Q: The target is endoribonuclease YbeY from an Actinomycetes bacterium: MSIEVTNSSGRLVPSNEVNSLLTFAMGQLELNPECDLSVGFIDDDYMTELHIKWMDEPGSTDVLSFPMDMPENVGDAVTLGDIMISPDFAAEQAKVAGHSIEHEIYILATHGLLHIIGYDHADPAEERVMFALQEDLVKKWKQSQ

The starting design is a 63-residue minibinder: QKPSKNSALVKRNFKRMYRRAKKLYKREGGEDDEEAEEKYIQRMMEEALNNKELLMKLLAQEY

Here is the predicted structure of the unmutated complex.
Amino acid sequence: MSIEVTNSSGRLVPSNEVNSLLTFAMGQLELNPECDLSVGFIDDDYMTELHIKWMDEPGSTDVLSFPMDMPENVGDAVTLGDIMISPDFAAEQAKVAGHSIEHEIYILATHGLLHIIGYDHADPAEERVMFALQEDLVKKWKQSQ
Amino acid sequence: QKPSKNSALVKRNFKRMYRRAKKLYKREGGEDDEEAEEKYIQRMMEEALNNKELLMKLLAQEY
């Protein structure tokens, strides 16, 4: 499996679980398991820099995703993209939502993957499809553990 | 980067990139003129075919 998880955030993060989750999700989505995907856990200062540079928005955020390639044929192995997550931001969101930081991170990583492969939520119908799939992937992965 | 790969990414993500380019037009003080806006958007989409930084700006997504 070609999922790389790095951590420069200064926080302990569930790197092995994120790798396992995204490997599972890629299989469910019928992506070639030799596709490359990277997840970077970064601190809020660096996330703020990325958020300004790439989204033209001030402040930090929870996740940014950067699509790169998509396979044209089922057997193609390509670099899908990069997902950047702020665990500090995720910790605050998890407090508000009333669940663990680990669960919040699972949601964010799955959300980033879905964006990379072309899912979006610009309108309510797209939102329903994407969020239902996101919840289903995390739920099924947890049940398979 | 390969020109054919950027073209496929643009086609696959057309709506997302179009919305981002439209947002950039407005943020840069573009006139409220549909023809000018459309020309700007088409130029951005075309330039992204050979400009990785611009491509990433139009493709990057948050939650």

Where does it sit?

A: The binder's first helix runs along target loops that carry Asp69, Met70 and Asp120. Its third helix rests on the target's Trp54 and Phe66, and its tail, Gln61 to Tyr63, reaches in beside the target's His51, Ser65, His111 and His115. All structures and effects here are computed predictions, with no experiment to confirm them.

Q: What does Ala8Arg + Arg12His + Arg27Lys + Lys57Phe do to the binder?

A: The calculation favors this mutant, making it the reference. All but Phe57, in the third helix, lie in the first. Ala8 hardly reaches the target, whereas Arg8 forms salt bridges with its Asp69 and Glu72 and a hydrogen bond to its Met70 backbone. His12 keeps the contact with Met70. Lys27 moves a salt bridge from the target's Glu57 to Asp56, and Phe57 lies against Asp56 as well as Trp54. Pairing arginine with acids and one aromatic ring with another plausibly helps, but the four mutations share the credit.

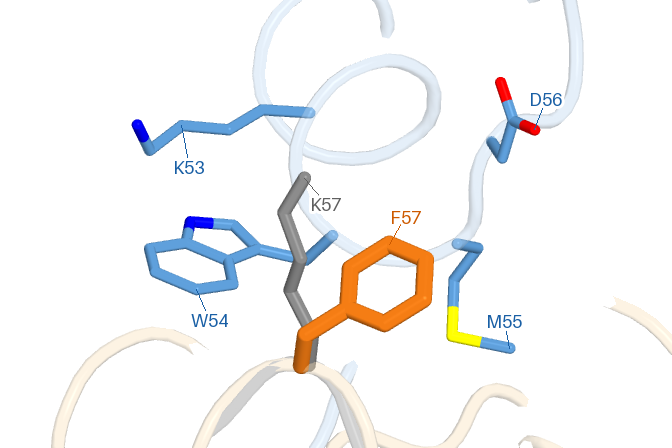
Lys57Phe beside the target's Trp54 and Asp56, with the old side chain gray, the new one orange and target residues blue. In every panel, a dashed line is a polar contact in that particular model; the text goes by what most predictions agree on, which may be fewer bonds.

Q: And Lys5Arg + Gln61Glu?

A: It is disfavored. Arg5 rests against the target's Asp69 as lysine does. Glu61 keeps the backbone pairing with the target's Ser65, but loses glutamine's hydrogen bond to His115 and brings a negative charge near Asp120, a possible cost.

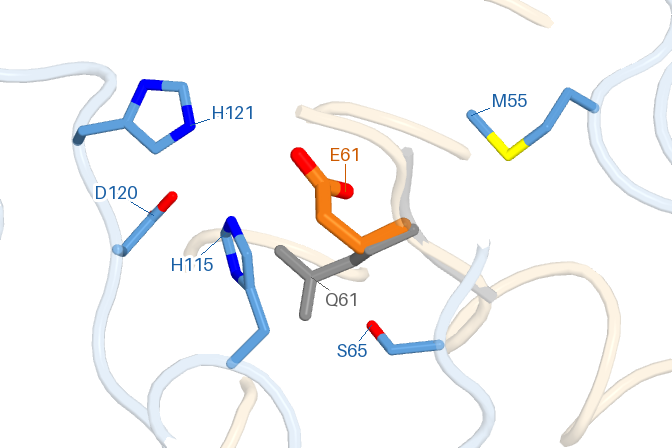
Gln61Glu with the target's Ser65, His115 and Asp120.

Q: What about Leu9Tyr + His12Tyr + Arg20Met + Glu62Met?

A: The calculation strongly disfavors it and finds no reliable placement, so the new contacts are unknown. In the reference, Leu9 and His12 cover the target's Met68 to Met70, Arg20 hydrogen-bonds to its Trp54 backbone, and Glu62 to its His51 and Thr61. Methionine cannot replace those polar bonds, though any of the four could be responsible.

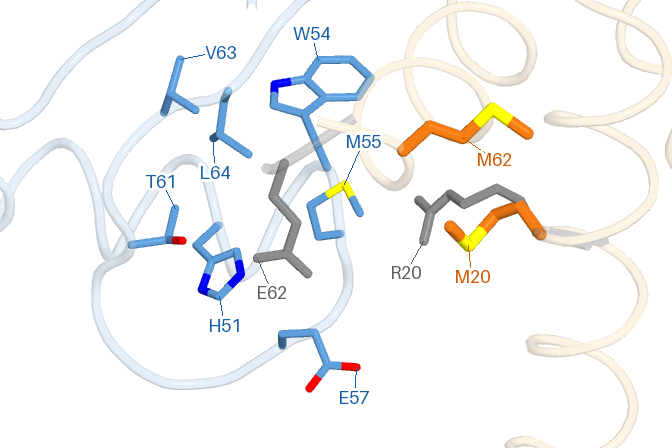
Glu62Met and Arg20Met laid onto the reference pose, near the target's His51, Trp54 and Thr61.

Q: How does Pro3Ile + Lys5Glu + Asn13Thr + Gln61Arg fare?

A: It is strongly disfavored. Ile3 and Thr13 make no lasting contact, and Glu5 puts an acid near the target's Glu72. Nearby, binder Arg8 loses its salt bridge to Asp69, which suggests that this acidic loop resists added negative charge. Arg61 gains a salt bridge to the target's Asp120 but drops the hydrogen bond to His115.

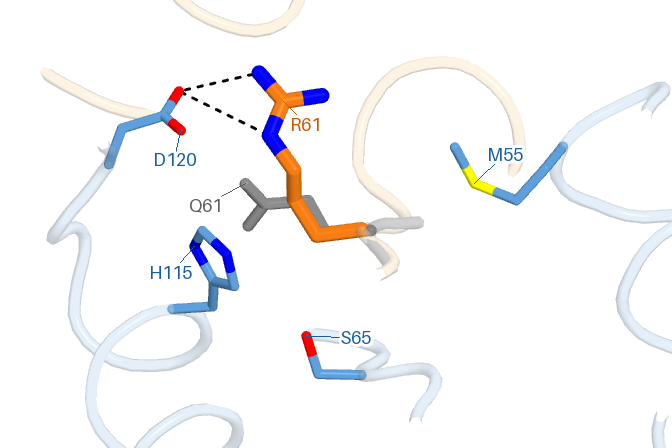
Gln61Arg with the target's Ser65, His115 and Asp120.

Q: Then Pro3Leu + Gln61Glu?

A: This pair is disfavored too. Leu3, like proline, only grazes the target's Glu72. Glu61 hydrogen-bonds to the target's His115 and His121 here, but again sits near Asp120, so an extra hydrogen bond does not ensure a gain.

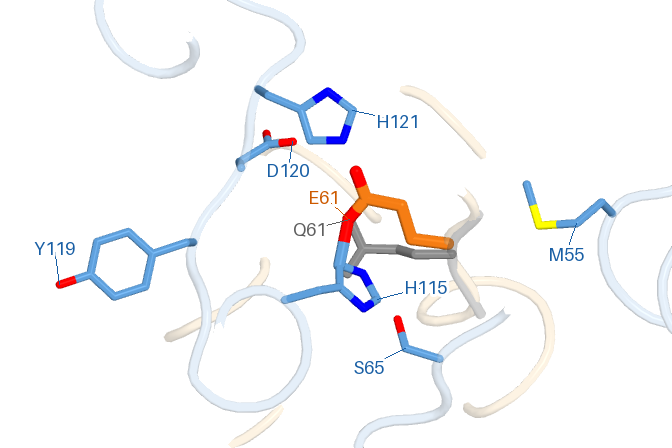
Gln61Glu among the target's His115, Asp120 and His121.

Q: Suppose it is Pro3Leu + Glu62Ser.

A: The calculation strongly disfavors that. Leu3 remains peripheral. Glu62 hydrogen-bonds to the target's His51 and Thr61 and lies against Met55, while serine only brushes them. It is probably too short to span the gap.

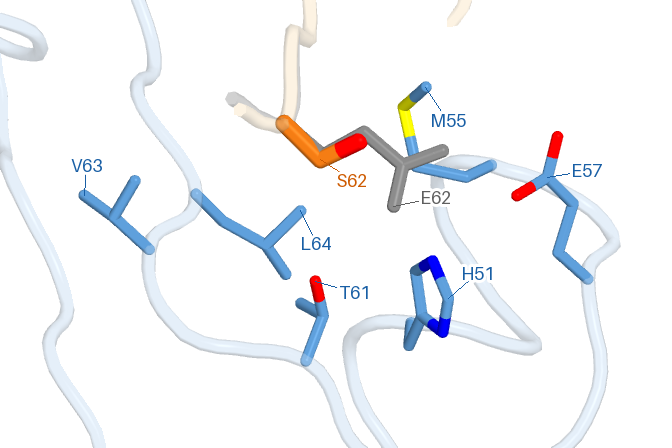
Glu62Ser near the target's His51, Met55 and Thr61.

Q: What happens with Lys5Arg + Asn13His?

A: This mutant is favored and becomes the reference. Arg5 simply keeps the contact with the target's Asp69. Asn13 scarcely meets the target, but His13 settles against its Pro67 and Ile116 and hydrogen-bonds to the Ile116 backbone. A ring that can both cover nonpolar surface and make a polar bond is the likelier contributor, though it is not tested alone.

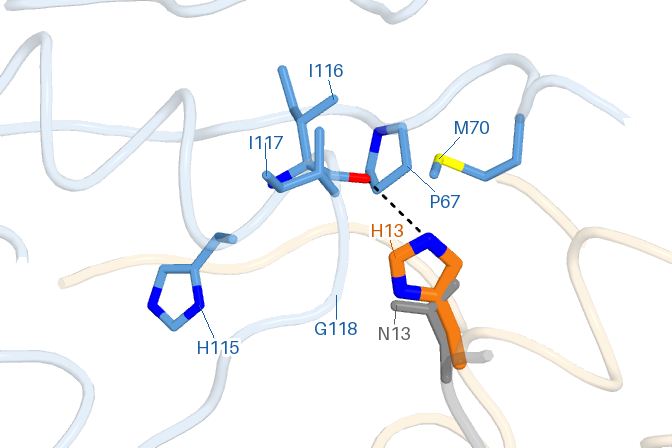
Asn13His beside the target's Pro67 and Ile116.

Q: And Lys15His + Arg16Leu, in the first helix?

A: They are strongly disfavored. His15 gives up lysine's salt bridge to the target's Glu126. Arg16 is loosely near the target's Asp120, and Leu16 merely skims Pro67. Binder Arg5 and Arg8 also lose contacts. Removing two positive charges opposite an acidic surface may explain the result.

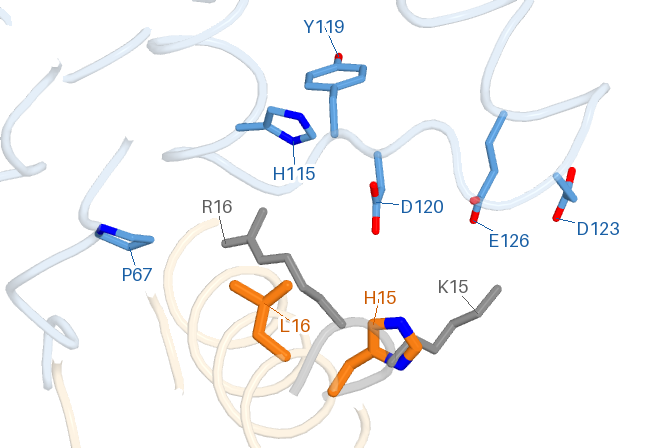
Arg16Leu and Lys15His with the target's Pro67, Asp120 and Glu126.

Q: How about Pro3Leu + Lys23Glu?

A: The calculation favors it, and both mutations join the reference. The contacts do not explain why: Leu3 still only grazes the target's Glu72, and Glu23 loses lysine's salt bridge to the target's Glu57 without gaining a partner.

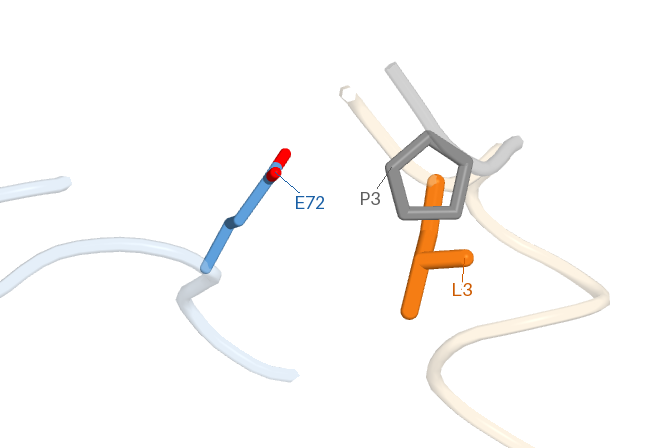
Pro3Leu near the target's Glu72.

Q: What comes of Gln61Glu + Glu62Ser?

A: A strongly disfavored mutant. Glu61 adds a hydrogen bond to the target's His121 but approaches Asp120, while Ser62 loses the bonds to His51, Thr61 and His115. Moving the acid one place along the tail apparently cannot replace them.

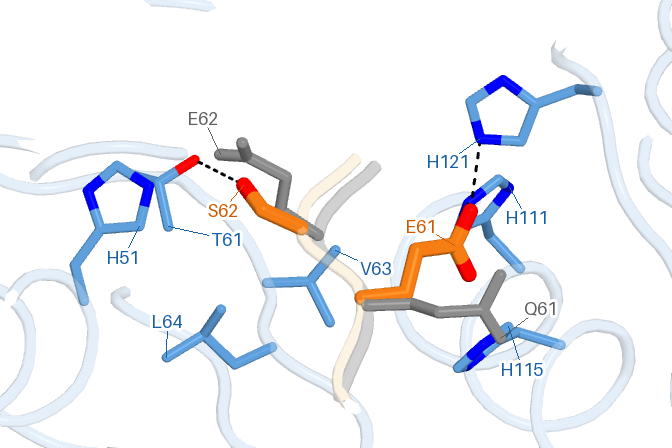
Gln61Glu and Glu62Ser with the target's His51, Thr61, His115 and His121.

Q: And Ala36Lys + Gln61Glu?

A: That is disfavored. Position 36, in the second helix, has no stable target contact either way, which points toward position 61. There glutamate trades a hydrogen bond to the target's His115 for one to His121, again near Asp120. Binder Glu62 also loses its backbone bond to His115.

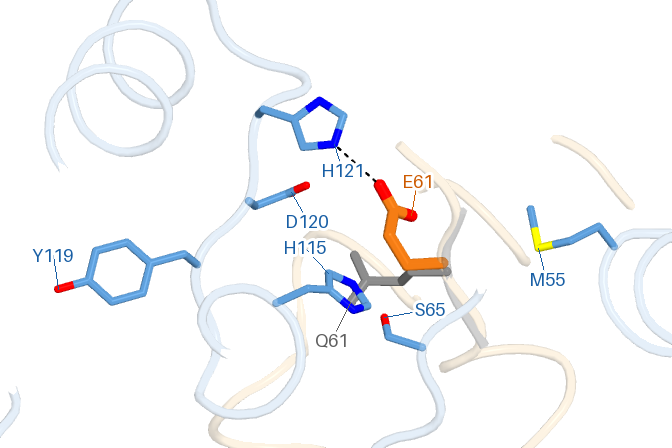
Gln61Glu beside the target's His115, Asp120 and His121.

Q: What about Arg20Phe + Phe57Tyr?

A: The calculation strongly disfavors them. Arg20 now lies against the target's Met55 and hydrogen-bonds to its backbone. Phenylalanine has no side-chain donor and keeps neither contact. Tyr57 stays on the target's Trp54 but leaves Asp56. Either loss could matter.

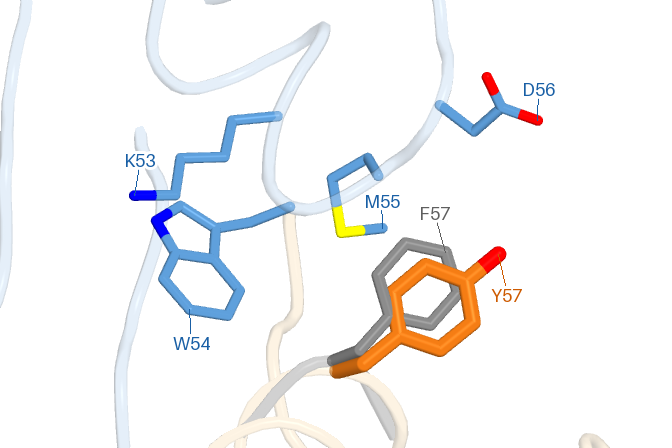
Phe57Tyr with the target's Trp54 and Asp56.

Q: Take His13Asn + Lys27Arg + Phe57Lys + Glu62Ser.

A: It is strongly disfavored. Three of these restore starting residues: Asn13 lets go of the target's Pro67 and Ile116, Arg27 bridges to Glu57 but not Asp56, and Lys57 touches only Trp54. Ser62 retains just the backbone bond to the target's His115, so the losses are spread across the site.

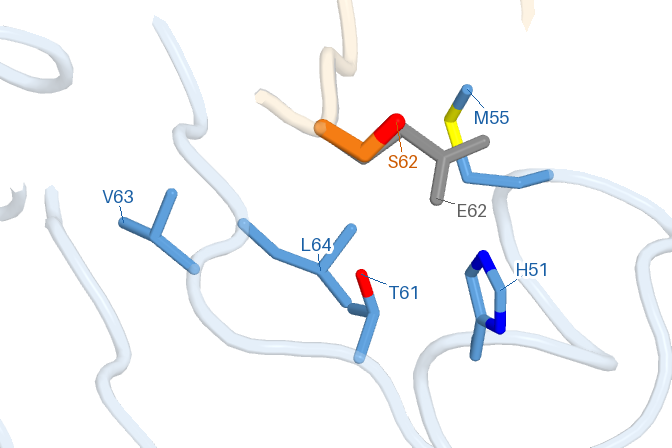
Glu62Ser beside the target's His51, Met55 and Thr61.

Q: How does Arg5Leu + Leu9Phe turn out?

A: Strongly disfavored by the calculation, and the binder shifts. Leu5 leaves the target's Asp69 for Leu31. Phe9 meets the target's Pro71, Leu80 and Ile117 in place of Pro67 to Asp69, and binder Arg8 loses its bonds to Asp69 and Met70. The more hydrophobic pair seems to draw the helix away from its polar partners.

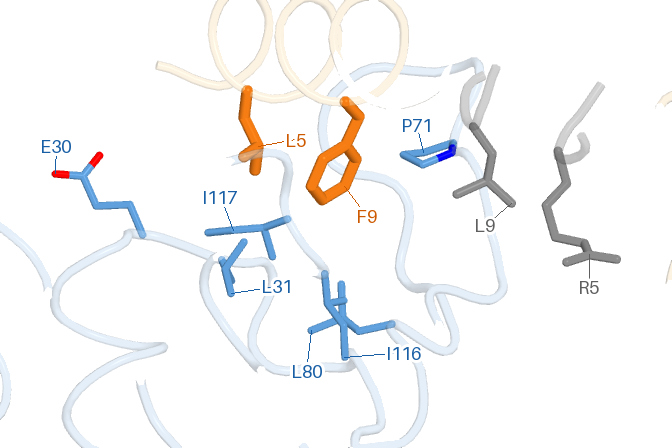
Leu9Phe and Arg5Leu with the old binder laid onto the new pose, near the target's Leu31, Pro71, Leu80 and Ile117.

Q: And Leu3Tyr + His12Tyr + Glu53Pro + Tyr63Trp?

A: The calculation is about neutral, so the reference stands. Tyr3 makes no lasting contact, Tyr12 still covers the target's Met70, and Pro53 largely withdraws from Trp54. Trp63 fills the target pocket of Val63, Leu108, His111 and Phe131, adding Ile107 and exchanging a hydrogen bond to Gln134 for a backbone one to His121. The pocket appears to accept either ring, though gains and losses may cancel.

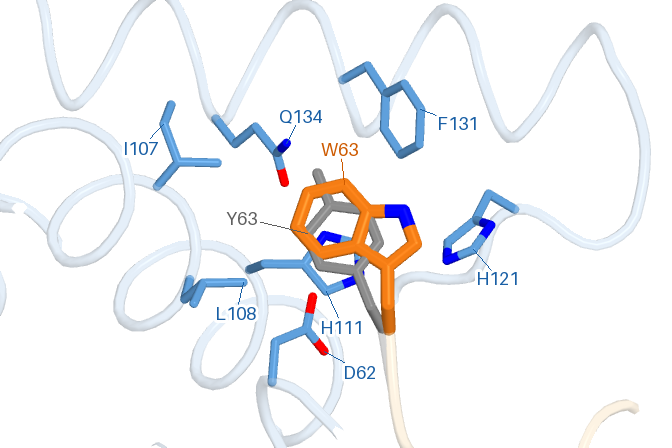
Tyr63Trp among the target's Ile107, Leu108, His111 and Phe131.

Q: What does Arg8His + Lys27Arg + Gln61Thr + Glu62Trp give?

A: It is strongly disfavored, with no dependable binding pose to inspect. It replaces Arg8 and Lys27, which pair with target acids, and both tail residues that hydrogen-bond to the target's His115. Tryptophan may be too bulky at 62, but no single cause can be separated.

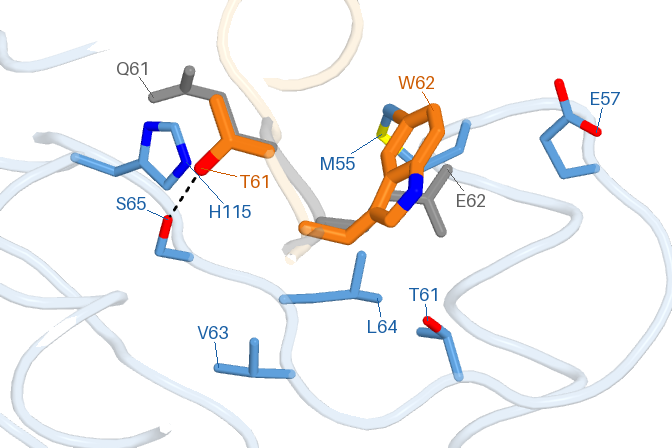
Glu62Trp and Gln61Thr near the target's Thr61, Ser65 and His115.

Q: And Tyr18Arg + Gln61Glu?

A: The calculation strongly disfavors this pair. Neither residue at position 18, in the first helix, holds onto the target. Glu61 again swaps its hydrogen bond from the target's His115 to His121, while binder Arg20 and Glu62 lose their bonds to Met55 and His115. The contacts do not fully explain so large a drop.

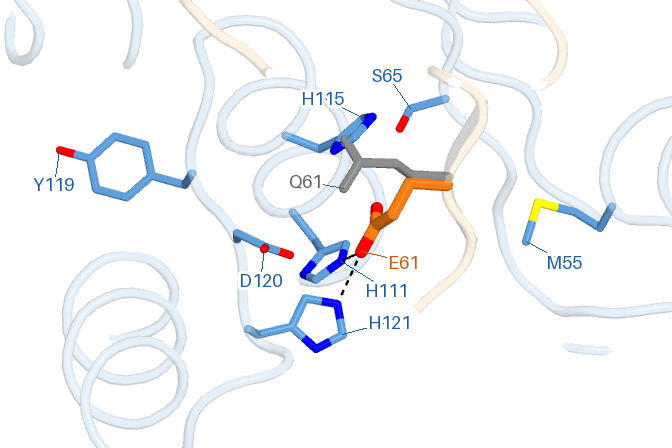
Gln61Glu with the target's Ser65, His115 and His121.

Q: What about Gln1Met + Arg20Gln?

A: It is strongly disfavored. Position 1 only skims the target's Glu72 either way. Gln20 loses arginine's contact and hydrogen bond with the target's Met55, and binder Glu62 loses its backbone bond to His115. Polarity alone seems insufficient at 20, where arginine's reach or charge probably matters.

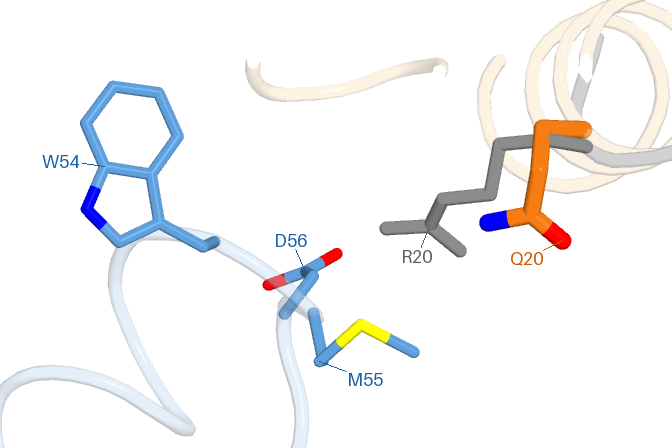
Arg20Gln near the target's Trp54, Met55 and Asp56.

Q: Which design comes out best overall?

A: The one carrying Pro3Leu + Lys5Arg + Ala8Arg + Arg12His + Asn13His + Lys23Glu + Arg27Lys + Lys57Phe. The calculation strongly favors it over the start and predicts its interface with confidence.

Its sequence is: QKLSRNSRLVKHHFKRMYRRAKELYKKEGGEDDEEAEEKYIQRMMEEALNNKELLMFLLAQEY

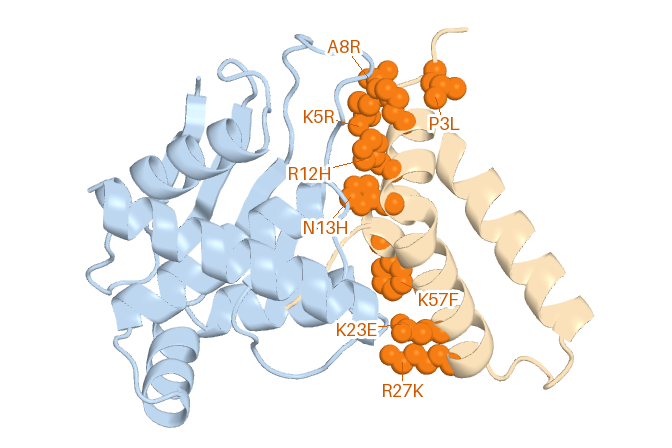
The final complex, with the target pale blue, the binder pale orange and side chains that differ from the start as orange spheres.

Q: So what does this target want from a binder?

A: The predictions favor a first helix that offers long, positive side chains: Arg8 toward the target's Asp69 and Glu72, Lys15 toward Asp123 and Glu126, Arg19 toward Asp120, and Arg20 toward the Met55 backbone. Between them, Leu9 and His13 cover the surface around the target's Pro67, while binder Met56 and Phe57 rest on its Trp54. In the tail, they favor neutral Gln61 beside the target's Ser65 and His115, Glu62 reaching His51 and Thr61, and a large aromatic residue at 63.

They weigh against glutamate at 61, replacing Arg20 or Glu62, and mutants that remove positive charge at 5, 15 and 16 or enlarge Leu9. Not every salt bridge is needed, as Lys23Glu shows. Since these mutations always come in groups, each preference for a single position remains an inference.